# Antibody variants against an Escherichia SEL1-like repeat protein

Target, a SEL1-like repeat protein from Escherichia: MFYYEGLGGITVNKYKAIELLRKSATHGDPVAQHNLALIYSVGTKELPLDNKKAYAWFSAAYAHGLDKSVQYKLKMENRLTPEEFEKARILSKEYIEKYKN

Starting antibody Fv, numbered sequentially along each chain: VH: DVQLQESGPSLVKPSQTLSLTCSVTGDSIRYRSWSWIRKFPGNRLEYMGYVGDDDETGYNPSLKSRISITRDTSKNQYYLDLNSVTTEDTATYYCANSLLEYWGQGTLVTVSA VL: DIVLTQSPATLSVTPGNSVSLSCRASQSVKNWLHWYQQKSHESPRLLIKAASTLVSGIPSRFSGSGSGTDFTLSINSVETEDFGMYFCQQDESLPFTFGGGTKLEIK

Modelled complex:
């Protein structure tokens, strides 16, 4: 059964790639923050869609100097209900402060 | 249906501050970001900037020392202040949502002595 | 700043004919290029977003294509209500910028 799980090695590599991206993002790399937000904005098997986290990571990337993140931040804003936006704004302030370089 | 309406003076003297209001109906401004754009004589459009949550702003660098965009969520309005105007600031001013999908009708502001 | 160059500046057409309008960016904007129509005494109206996505409520005779630096707005079988100004706009990079416009007028 594990022999047929050769695809499992590919899946493990994708989880590890996301883990490394998250590590870079939490160390304040605005490019990594932007790319992590992109994944959250689309969703993958390894990292399910989360519009609130996408908004927060784009906001962090923008605040930490990646100007192109602003248009993605604005696009994510328009996907959020008022309730989701309140949670996302709180999360964005946490990410900006906690994960700056 | 979201509707935006610009209001303010049509004539401003050089060196004064141009101040405009955008009144928004059909949605709360609290949960979105809102922009100002202007159109010069000769059909040149310029993005001026936006205001969003917690009064966050992003301004066109060409205007950064002169521009202020603010909001009042209790009135569902947001505002443009452009300091130290010259005749080159004569334009039609538009308010719009952050993605520039919904625009106000526009208001012509003439800067003249 | 990313400069968007629209051509031609003026395009004269008989209703029923088809036209194409060009927008060229000074550097890649990927697919973050949008098209607007503005008729006399009206505000701009979004037609096409992200190079090729037709906005809800816009007639299907409008279409967009291109990526990177070269973009085209096409109007199949121009109708009398289509005359006016057409602008492209990019939001890939700050500051967001507009093209100089193409005037579509009756021949």
């Amino acid at each position: 059964m594990f022999y047929y799980e050769g695809l499992g090695g590919i899946t493990v590599n994708k989880y590890k790639a996301i883990e490394l991206l998250r590590k870079s993002a939490t160390h304040g790399d605005p490019v990594a923050q932007h790319n992590l937000a992109l994944i959250y904005s689309v969703g993958t098997k390894e990292l399910p869609l989360d519009n609130k986290k996408a908004y927060a990571w784009f906001s962090a990337a923008y605040a930490h100097g990646l100007d192109k993140s602003v248009q993605y931040k604005l696009k994510m804003e328009n996907r959020l209900t008022p309730e989701e936006f309140e949670k996302a704004r709180i999360l964005s302030k946490e990410y900006i402060e906690k994960y700056k370089n | 249906d979201v509707q935006l309406q610009e209001s303010g003076p049509s004539l401003v003297k050089p060196s004064q501050t141009l101040s405009l209001t955008c009144s928004v109906t059909g949605d709360s401004i609290r949960y979105r970001s809102w922009s100002w754009i202007r159109k010069f004589p000769g059909n040149r459009l310029e993005y001026m900037g936006y205001v969003g949550d917690d009064d966050e702003t992003g301004y066109n660098p060409s205007l950064k020392s002169r521009i202020s965009i603010t909001r009042d969520t209790s009135k569902n309005q947001y505002y443009l202040d452009l300091n130290s105007v010259t005749t080159e600031d004569t334009a039609t001013y538009y308010c719009a949502n952050s993605l520039l999908e919904y625009w106000g009708q526009g208001t012509l502001v003439t800067v003249s002595a | 700043d990313i400069v968007l160059t629209q051509s031609p500046a003026t395009l004269s057409v008989t209703p029923g004919n088809s036209v194409s309008l060009s927008c060229r960016a000074s550097q890649s904007v990927k697919n973050w290029l949008h098209w607007y129509q503005q008729k006399s005494h009206e505000s701009p109206r979004l037609l096409i977003k992200a190079a090729s996505t037709l906005v809800s409520g816009i007639p299907s005779r409008f279409s967009g294509s291109g990526s990177g630096t070269d973009f085209t707005l096409s109007i199949n079988s121009v109708e009398t209500e289509d005359f006016g100004m057409y602008f492209c706009q990019q939001d890939e990079s700050l500051p967001f910028t507009f093209g100089g416009g193409t005037k579509l007028e009756i021949k």

The structures and effects described here come from a structural model and are plausible predictions that no experiment has checked.

## Heavy Tyr50Arg and Ser98Gly

Heavy Tyr50 rests against target Val70, and heavy Ser98 against target Leu74. What happens when they become arginine and glycine?

The variant comes out far behind the starting design in the prediction, and the model cannot place it reliably. A charge beside valine or a missing side chain beside leucine could each spoil this nonpolar patch.

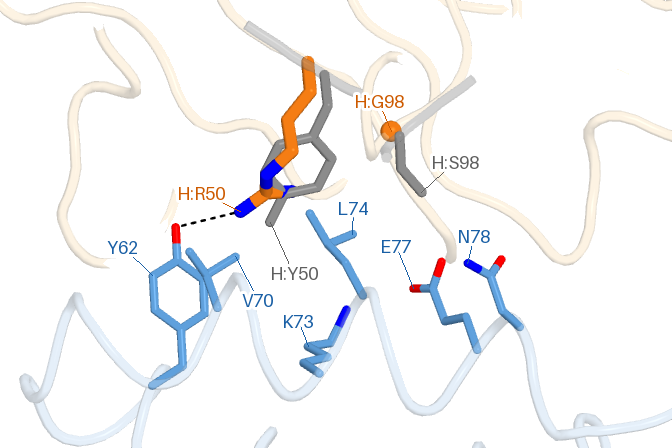
Heavy Tyr50Arg and Ser98Gly near target Val70 and Leu74, with old side chains gray, new ones orange and target residues blue. Throughout, dashed lines are the polar contacts of just the one model drawn; the text goes by what most predictions agree on, which may be fewer bonds.

## Heavy Ser33Tyr

Heavy Ser33 hydrogen-bonds to target Glu77 through both backbone and side chain. How does tyrosine fare here?

It falls far behind in the prediction, with no dependable binding geometry. The ring probably takes too much room and cannot put its hydroxyl where serine's sits.

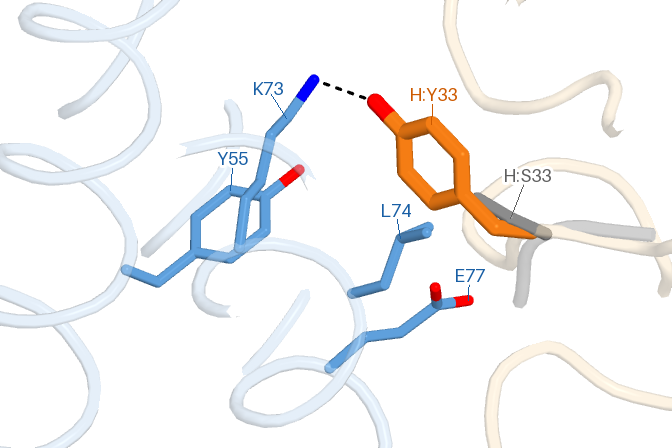
Heavy Ser33Tyr with target Lys73, Leu74 and Glu77.

## Heavy Ser98Ala

Heavy Ser98, in CDR-H3, lies against target Leu74. What does removing its hydroxyl do?

The prediction puts this variant ahead, and it becomes the parent sequence for further swaps. Ala98 keeps the contact, and a methyl group probably suits the leucine better than a polar side chain does.

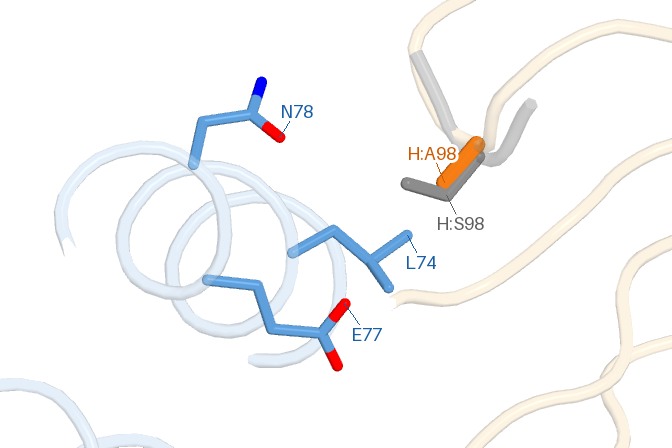
Heavy Ser98Ala with target Leu74, Glu77 and Asn78.

## Heavy Tyr50Leu and light Glu92Arg

Heavy Tyr50 now covers target Val70 and Leu74, while light Glu92 grazes target Lys68, Gln71 and Tyr72. How do leucine and arginine compare?

Together they land far behind in the prediction, and the complex is uncertain. Leucine may cover less than the ring did, or arginine may be repelled by target Lys68.

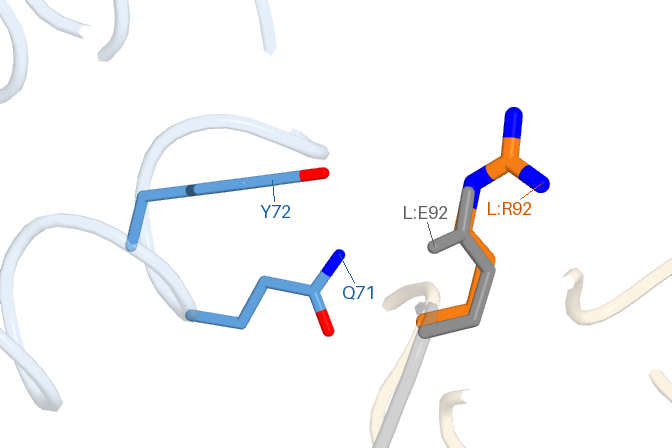
Light Glu92Arg with target Gln71 and Tyr72.

## Heavy Arg30Ile

Heavy Arg30 only brushes target Phe85 and Glu86 in the parent sequence. What follows from an isoleucine there?

The swap comes out far behind in the prediction. Ile30 makes no lasting contact with the target. Lost attraction to target Glu86 may contribute, but such light contacts do not explain so large a drop.

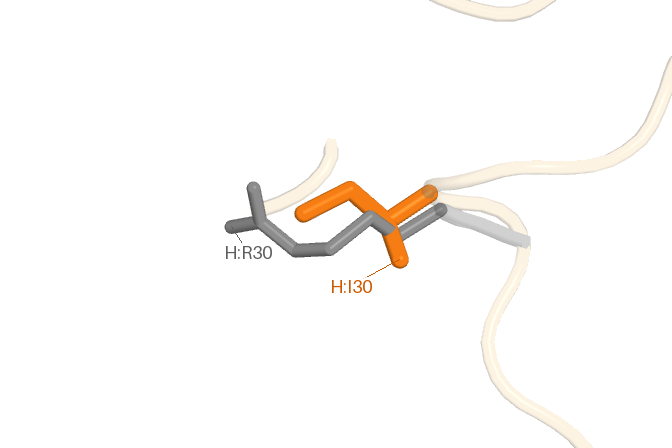
Heavy Arg30Ile, with the old binder overlaid on the new pose and no target residue near enough to draw.

## Heavy Ser33Gly

Glycine removes the side chain with which heavy Ser33 bonds to target Glu77. How does the design respond?

In the prediction it drops far behind. Only the backbone hydrogen bond survives, suggesting that the hydroxyl matters and that being small is not enough.

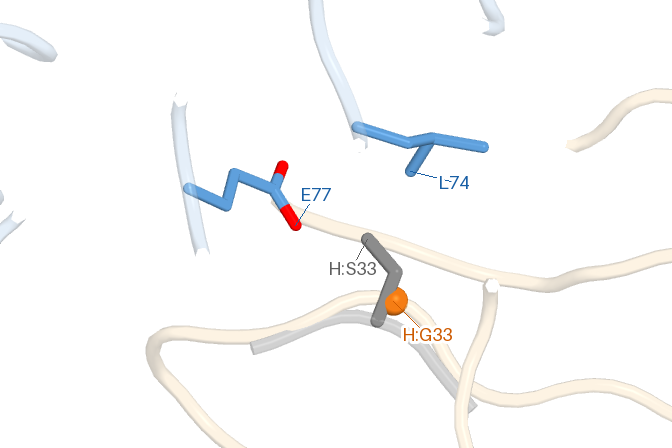
Heavy Ser33Gly with target Leu74 and Glu77.

## Heavy Ser33Phe

Heavy Ser33, the partner of target Glu77, becomes phenylalanine. What does a nonpolar ring do here?

It leaves the variant far behind in the prediction, without a trustworthy pose. Phenylalanine likely crowds the site while offering the carboxylate no side-chain hydrogen bond.

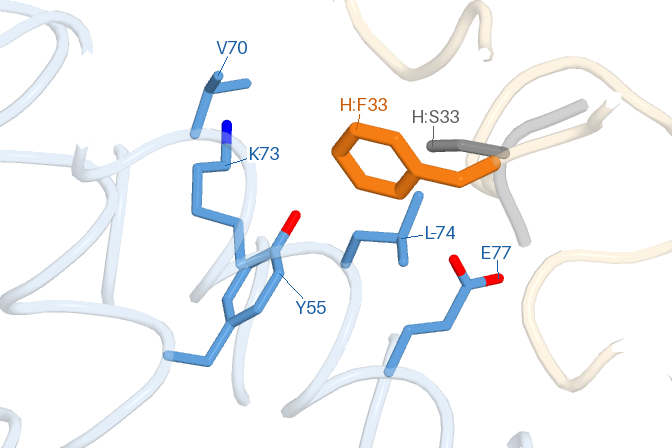
Heavy Ser33Phe with target Lys73, Leu74 and Glu77.

## Heavy Glu101Asp, light Asp91Arg and light Phe96Tyr

Heavy Glu101 hydrogen-bonds to target Asn78, light Asp91 forms a salt bridge with target Lys75, and light Phe96 touches target Gln71. What comes of changing them together?

The prediction places the variant far behind. The antibody shifts: Asp101 loses contact, Arg91 just reaches target Asn78, and Tyr96 bonds to that asparagine and meets target Leu74. Heavy Tyr31 leaves target Pro82, Phe85 and Glu86. Repulsion between Arg91 and target Lys75 is one possible cause.

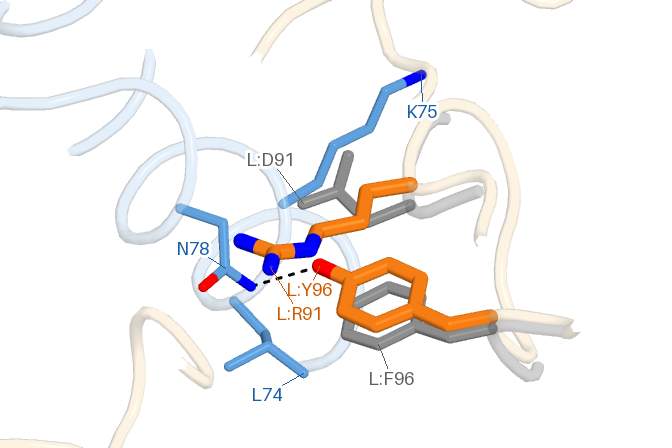
Light Phe96Tyr and Asp91Arg near target Leu74, Lys75 and Asn78, with the old binder overlaid on the new pose.

## Heavy Ser33Arg, heavy Leu99Tyr and light Trp32Tyr

Heavy Ser33 bonds to target Glu77, heavy Leu99 sits against target Leu74 and Lys75, and light Trp32 also touches that lysine. Where do these swaps leave the design?

It ends up far behind in the prediction. Arg33 gains a salt bridge to target Glu77 and Tyr32 keeps the lysine contact, but Tyr99 moves to target Asn78. The pose shifts, and heavy Tyr50 loses target Val70. The new salt bridge apparently cannot offset the disturbed packing.

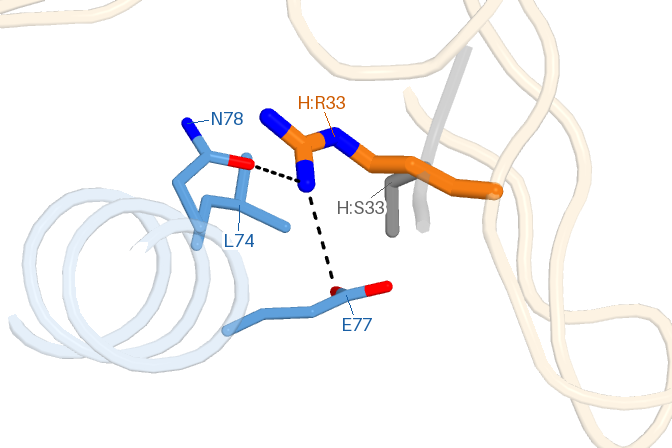
Heavy Ser33Arg with target Leu74, Glu77 and Asn78.

## Heavy Ser33Asn, Thr57Ile and Glu101Asn

Heavy Ser33 and Glu101 bond to target Glu77 and Asn78, respectively, and heavy Thr57 skims target Tyr62. What is the effect of asparagines at the first two positions and isoleucine at the third?

The combination trails far behind in the prediction, and the model settles on no convincing complex. Asparagine may have the wrong reach for either bond, though no single swap can be blamed.

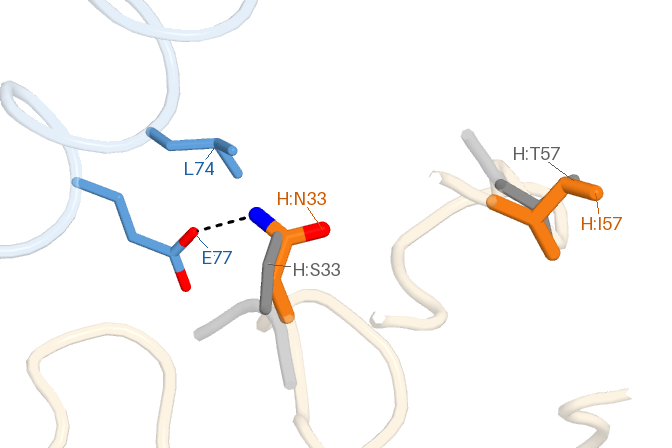
Heavy Ser33Asn and Thr57Ile, with target Leu74 and Glu77.

## Heavy Tyr31Ile and Asp54Tyr

Heavy Tyr31 lies across target Pro82, Phe85 and Glu86, while heavy Asp54 forms salt bridges with target Arg89 and Lys93. How does this pair of swaps fare?

It comes out behind in the prediction. Ile31 keeps the proline and phenylalanine but loses the glutamate, and Tyr54 trades the salt bridges for packing against the same residues. Heavy Arg32 also loses its bond to the backbone of target Glu77. Any of these losses could contribute.

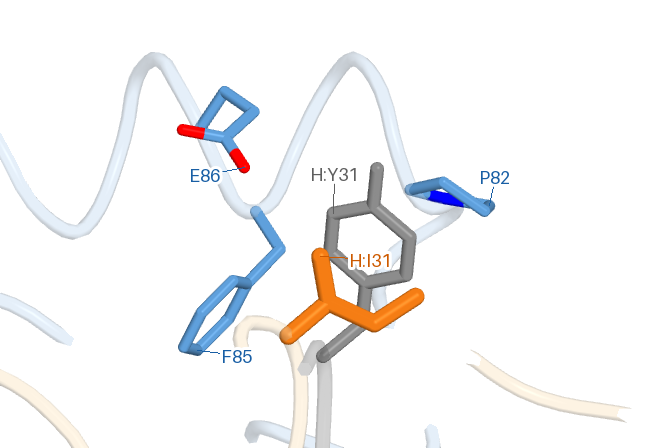
Heavy Tyr31Ile with target Pro82, Phe85 and Glu86.

## Heavy Glu56Asp and light Asp91Asn

Heavy Glu56 touches target Tyr62 and pairs with target Lys73, while light Asp91 pairs with target Lys75. What if the first is shortened and the second neutralized?

The prediction has them about level with the parent sequence, which is retained. Asp56 keeps its salt bridge but leaves target Tyr62, which gains a bond to the backbone of heavy Thr57. Asn91 merely grazes target Gln71, so the bridge to target Lys75 seems dispensable.

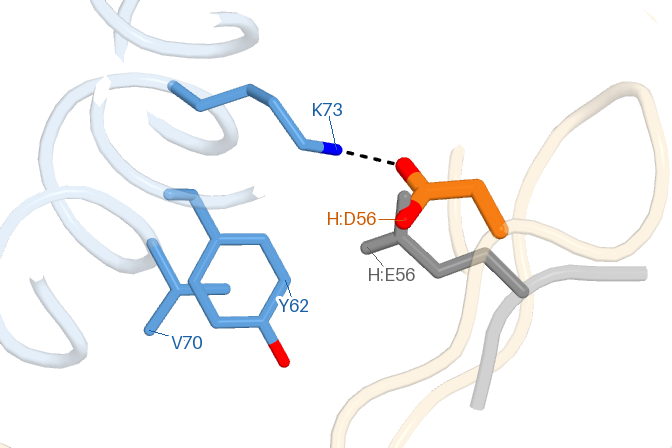
Heavy Glu56Asp with target Tyr62, Val70 and Lys73.

## Heavy Tyr31Pro, Asp53Glu and Glu101Pro

Heavy Tyr31 covers target Pro82, Phe85 and Glu86. Heavy Asp53 touches target Phe85 and pairs with target Arg89, and heavy Glu101 bonds to target Asn78. What do two prolines and a longer acid bring?

This variant finishes far behind in the prediction. Glu53 preserves its contacts, but Pro31 exchanges target Pro82 for Arg89, Pro101 is out of contact, and light Asp91 loses its salt bridge. The prolines may distort their loops, and the lost bond to target Asn78 may add to the cost.

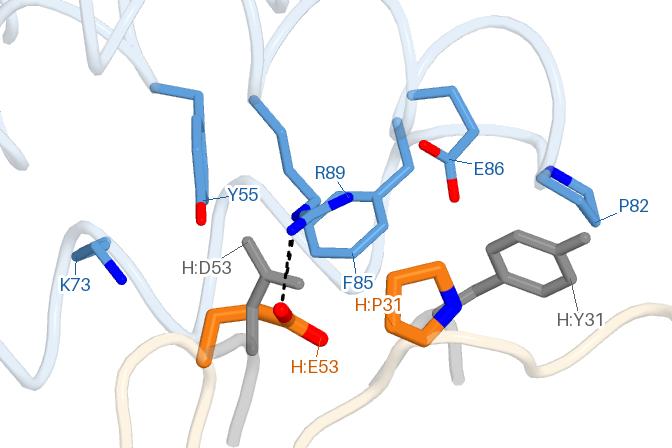
Heavy Tyr31Pro and Asp53Glu with target Pro82, Phe85, Glu86 and Arg89.

## Heavy Gly58Asn and light Asp91Ser

Heavy Gly58 has no regular partner on the target, and light Asp91 pairs with target Lys75. How do asparagine and serine compare?

They come out ahead in the prediction, and both enter the parent sequence. Asn58 hydrogen-bonds to target Tyr62, which heavy Glu56 no longer rests against. Ser91 gives up the salt bridge and lightly touches target Gln71. The new bond plausibly helps, but neither swap is tested alone.

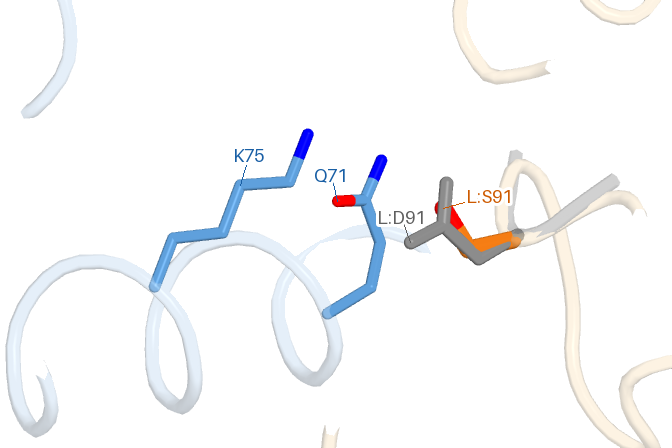
Light Asp91Ser with target Gln71 and Lys75.

## Heavy Leu99Asn

Heavy Leu99 nestles against target Leu74 and Lys75. What does a polar side chain of similar size do?

The swap puts the design far behind in the prediction. Asn99 leaves both residues for target Asn78, as Tyr99 did. An aliphatic side chain probably fits best against the leucine and the lysine's hydrocarbon stem.

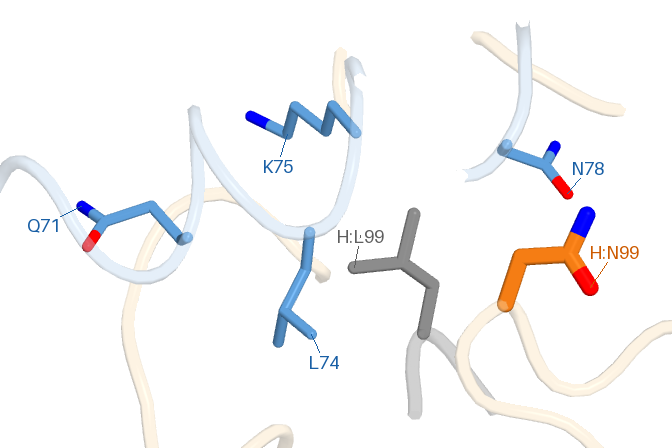
Heavy Leu99Asn with target Gln71, Leu74, Lys75 and Asn78.

## Light Asn31Ser

Light Asn31, in CDR-L1, makes no persistent target contact. What does serine change?

The variant is roughly even in the prediction, and the parent sequence stays. Ser31 also misses the target, which likely explains the indifference.

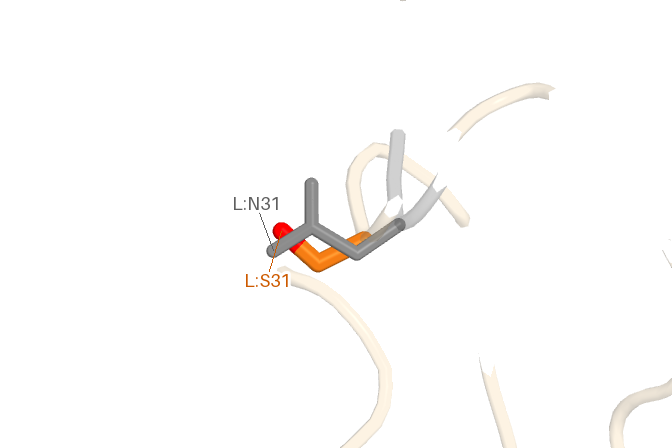
Light Asn31Ser, with no target residue near enough to draw.

## Heavy Arg32Lys

Heavy Arg32 hydrogen-bonds to the backbone of target Glu77 and Leu80. How does lysine, with the same charge, perform?

Lysine comes out behind in the prediction. It makes only glancing contact with target Glu77, and heavy Asp53 loses its packing against target Arg89. Arginine's broad guanidinium group seems to matter beyond its charge.

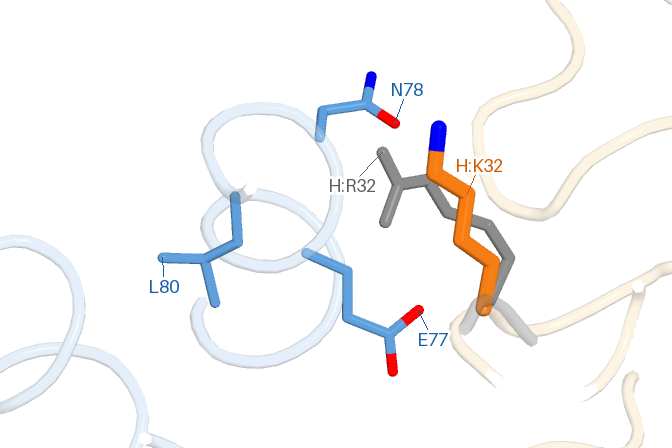
Heavy Arg32Lys with target Glu77, Asn78 and Leu80.

## Heavy Asp54Trp, heavy Leu100Phe and light Ser91Thr

Heavy Asp54 pairs with target Lys93, heavy Leu100 has no stable target contact, and light Ser91 brushes target Gln71. What happens when all three grow?

The variant moves ahead in the prediction, and all three swaps are kept. Trp54 lies against target Arg89, Ile90 and Lys93 and bonds to the arginine's backbone. Thr91 nestles against target Gln71, bonding through backbone and side chain, while Phe100 stays out of contact. Light Trp32 gains target Gln71, although heavy Tyr31 loses target Glu86 and heavy Arg30 nears the like-charged target Arg89. The added packing and bonds probably outweigh these costs, but the credit cannot be divided.

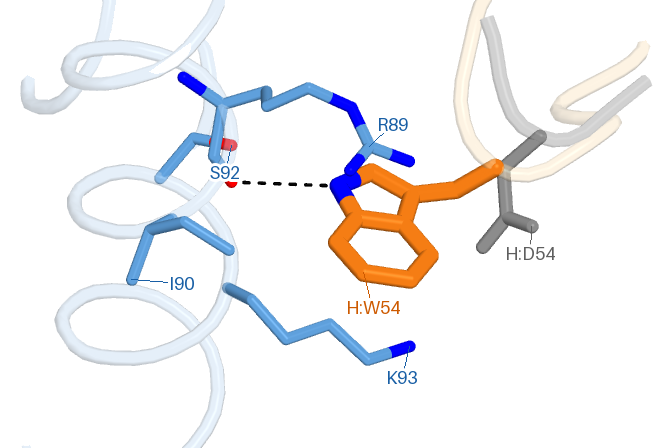
Heavy Asp54Trp with target Arg89, Ile90, Ser92 and Lys93.

## What the predictions favor

The best design carries heavy Asp54Trp, Gly58Asn, Ser98Ala and Leu100Phe, plus light Asp91Thr. It comes out far ahead of the start in the prediction, with a confidently modelled interface.

Its sequence is: VH: DVQLQESGPSLVKPSQTLSLTCSVTGDSIRYRSWSWIRKFPGNRLEYMGYVGDWDETNYNPSLKSRISITRDTSKNQYYLDLNSVTTEDTATYYCANALFEYWGQGTLVTVSA VL: DIVLTQSPATLSVTPGNSVSLSCRASQSVKNWLHWYQQKSHESPRLLIKAASTLVSGIPSRFSGSGSGTDFTLSINSVETEDFGMYFCQQTESLPFTFGGGTKLEIK

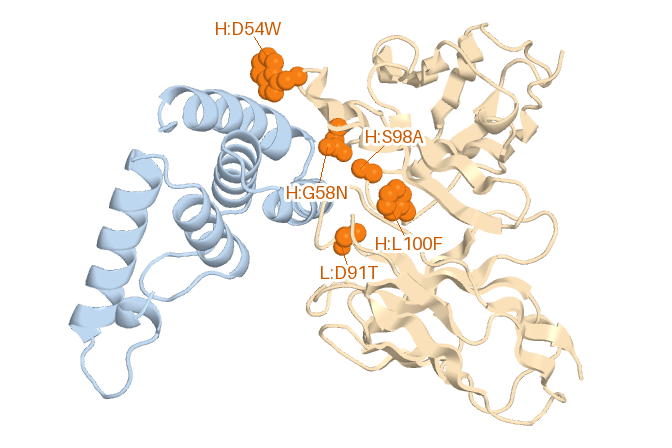
The final complex, with the target pale blue, the binder pale orange and side chains that differ from the start as orange spheres.

On this helical surface, the predictions favor nonpolar cover for target Val70, Leu74 and the stem of Lys75, supplied by heavy Tyr50, Ala98 and Leu99 and light Phe96. Beside that patch, they favor precise hydrogen bonding to target Glu77 and Asn78 from heavy Arg32, Ser33 and Glu101. Heavy Tyr31 covers target Pro82 and Phe85, while heavy Arg30, Asp53 and Glu56 supply opposite charges to target Glu86, Arg89 and Lys73.

With support only from combined swaps, they also favor tryptophan at heavy 54 along target Arg89, Ile90 and Lys93, asparagine at heavy 58 for target Tyr62, and a small neutral hydroxyl side chain at light 91 for target Gln71.

They argue against replacing heavy Ser33, putting a polar residue at heavy 99, or giving up the arginines at heavy 30 and 32. Variants that alter heavy Tyr31, Tyr50 or Glu101, or add arginine at light 91 or 92, also fall behind in the prediction, though each carries other swaps as well.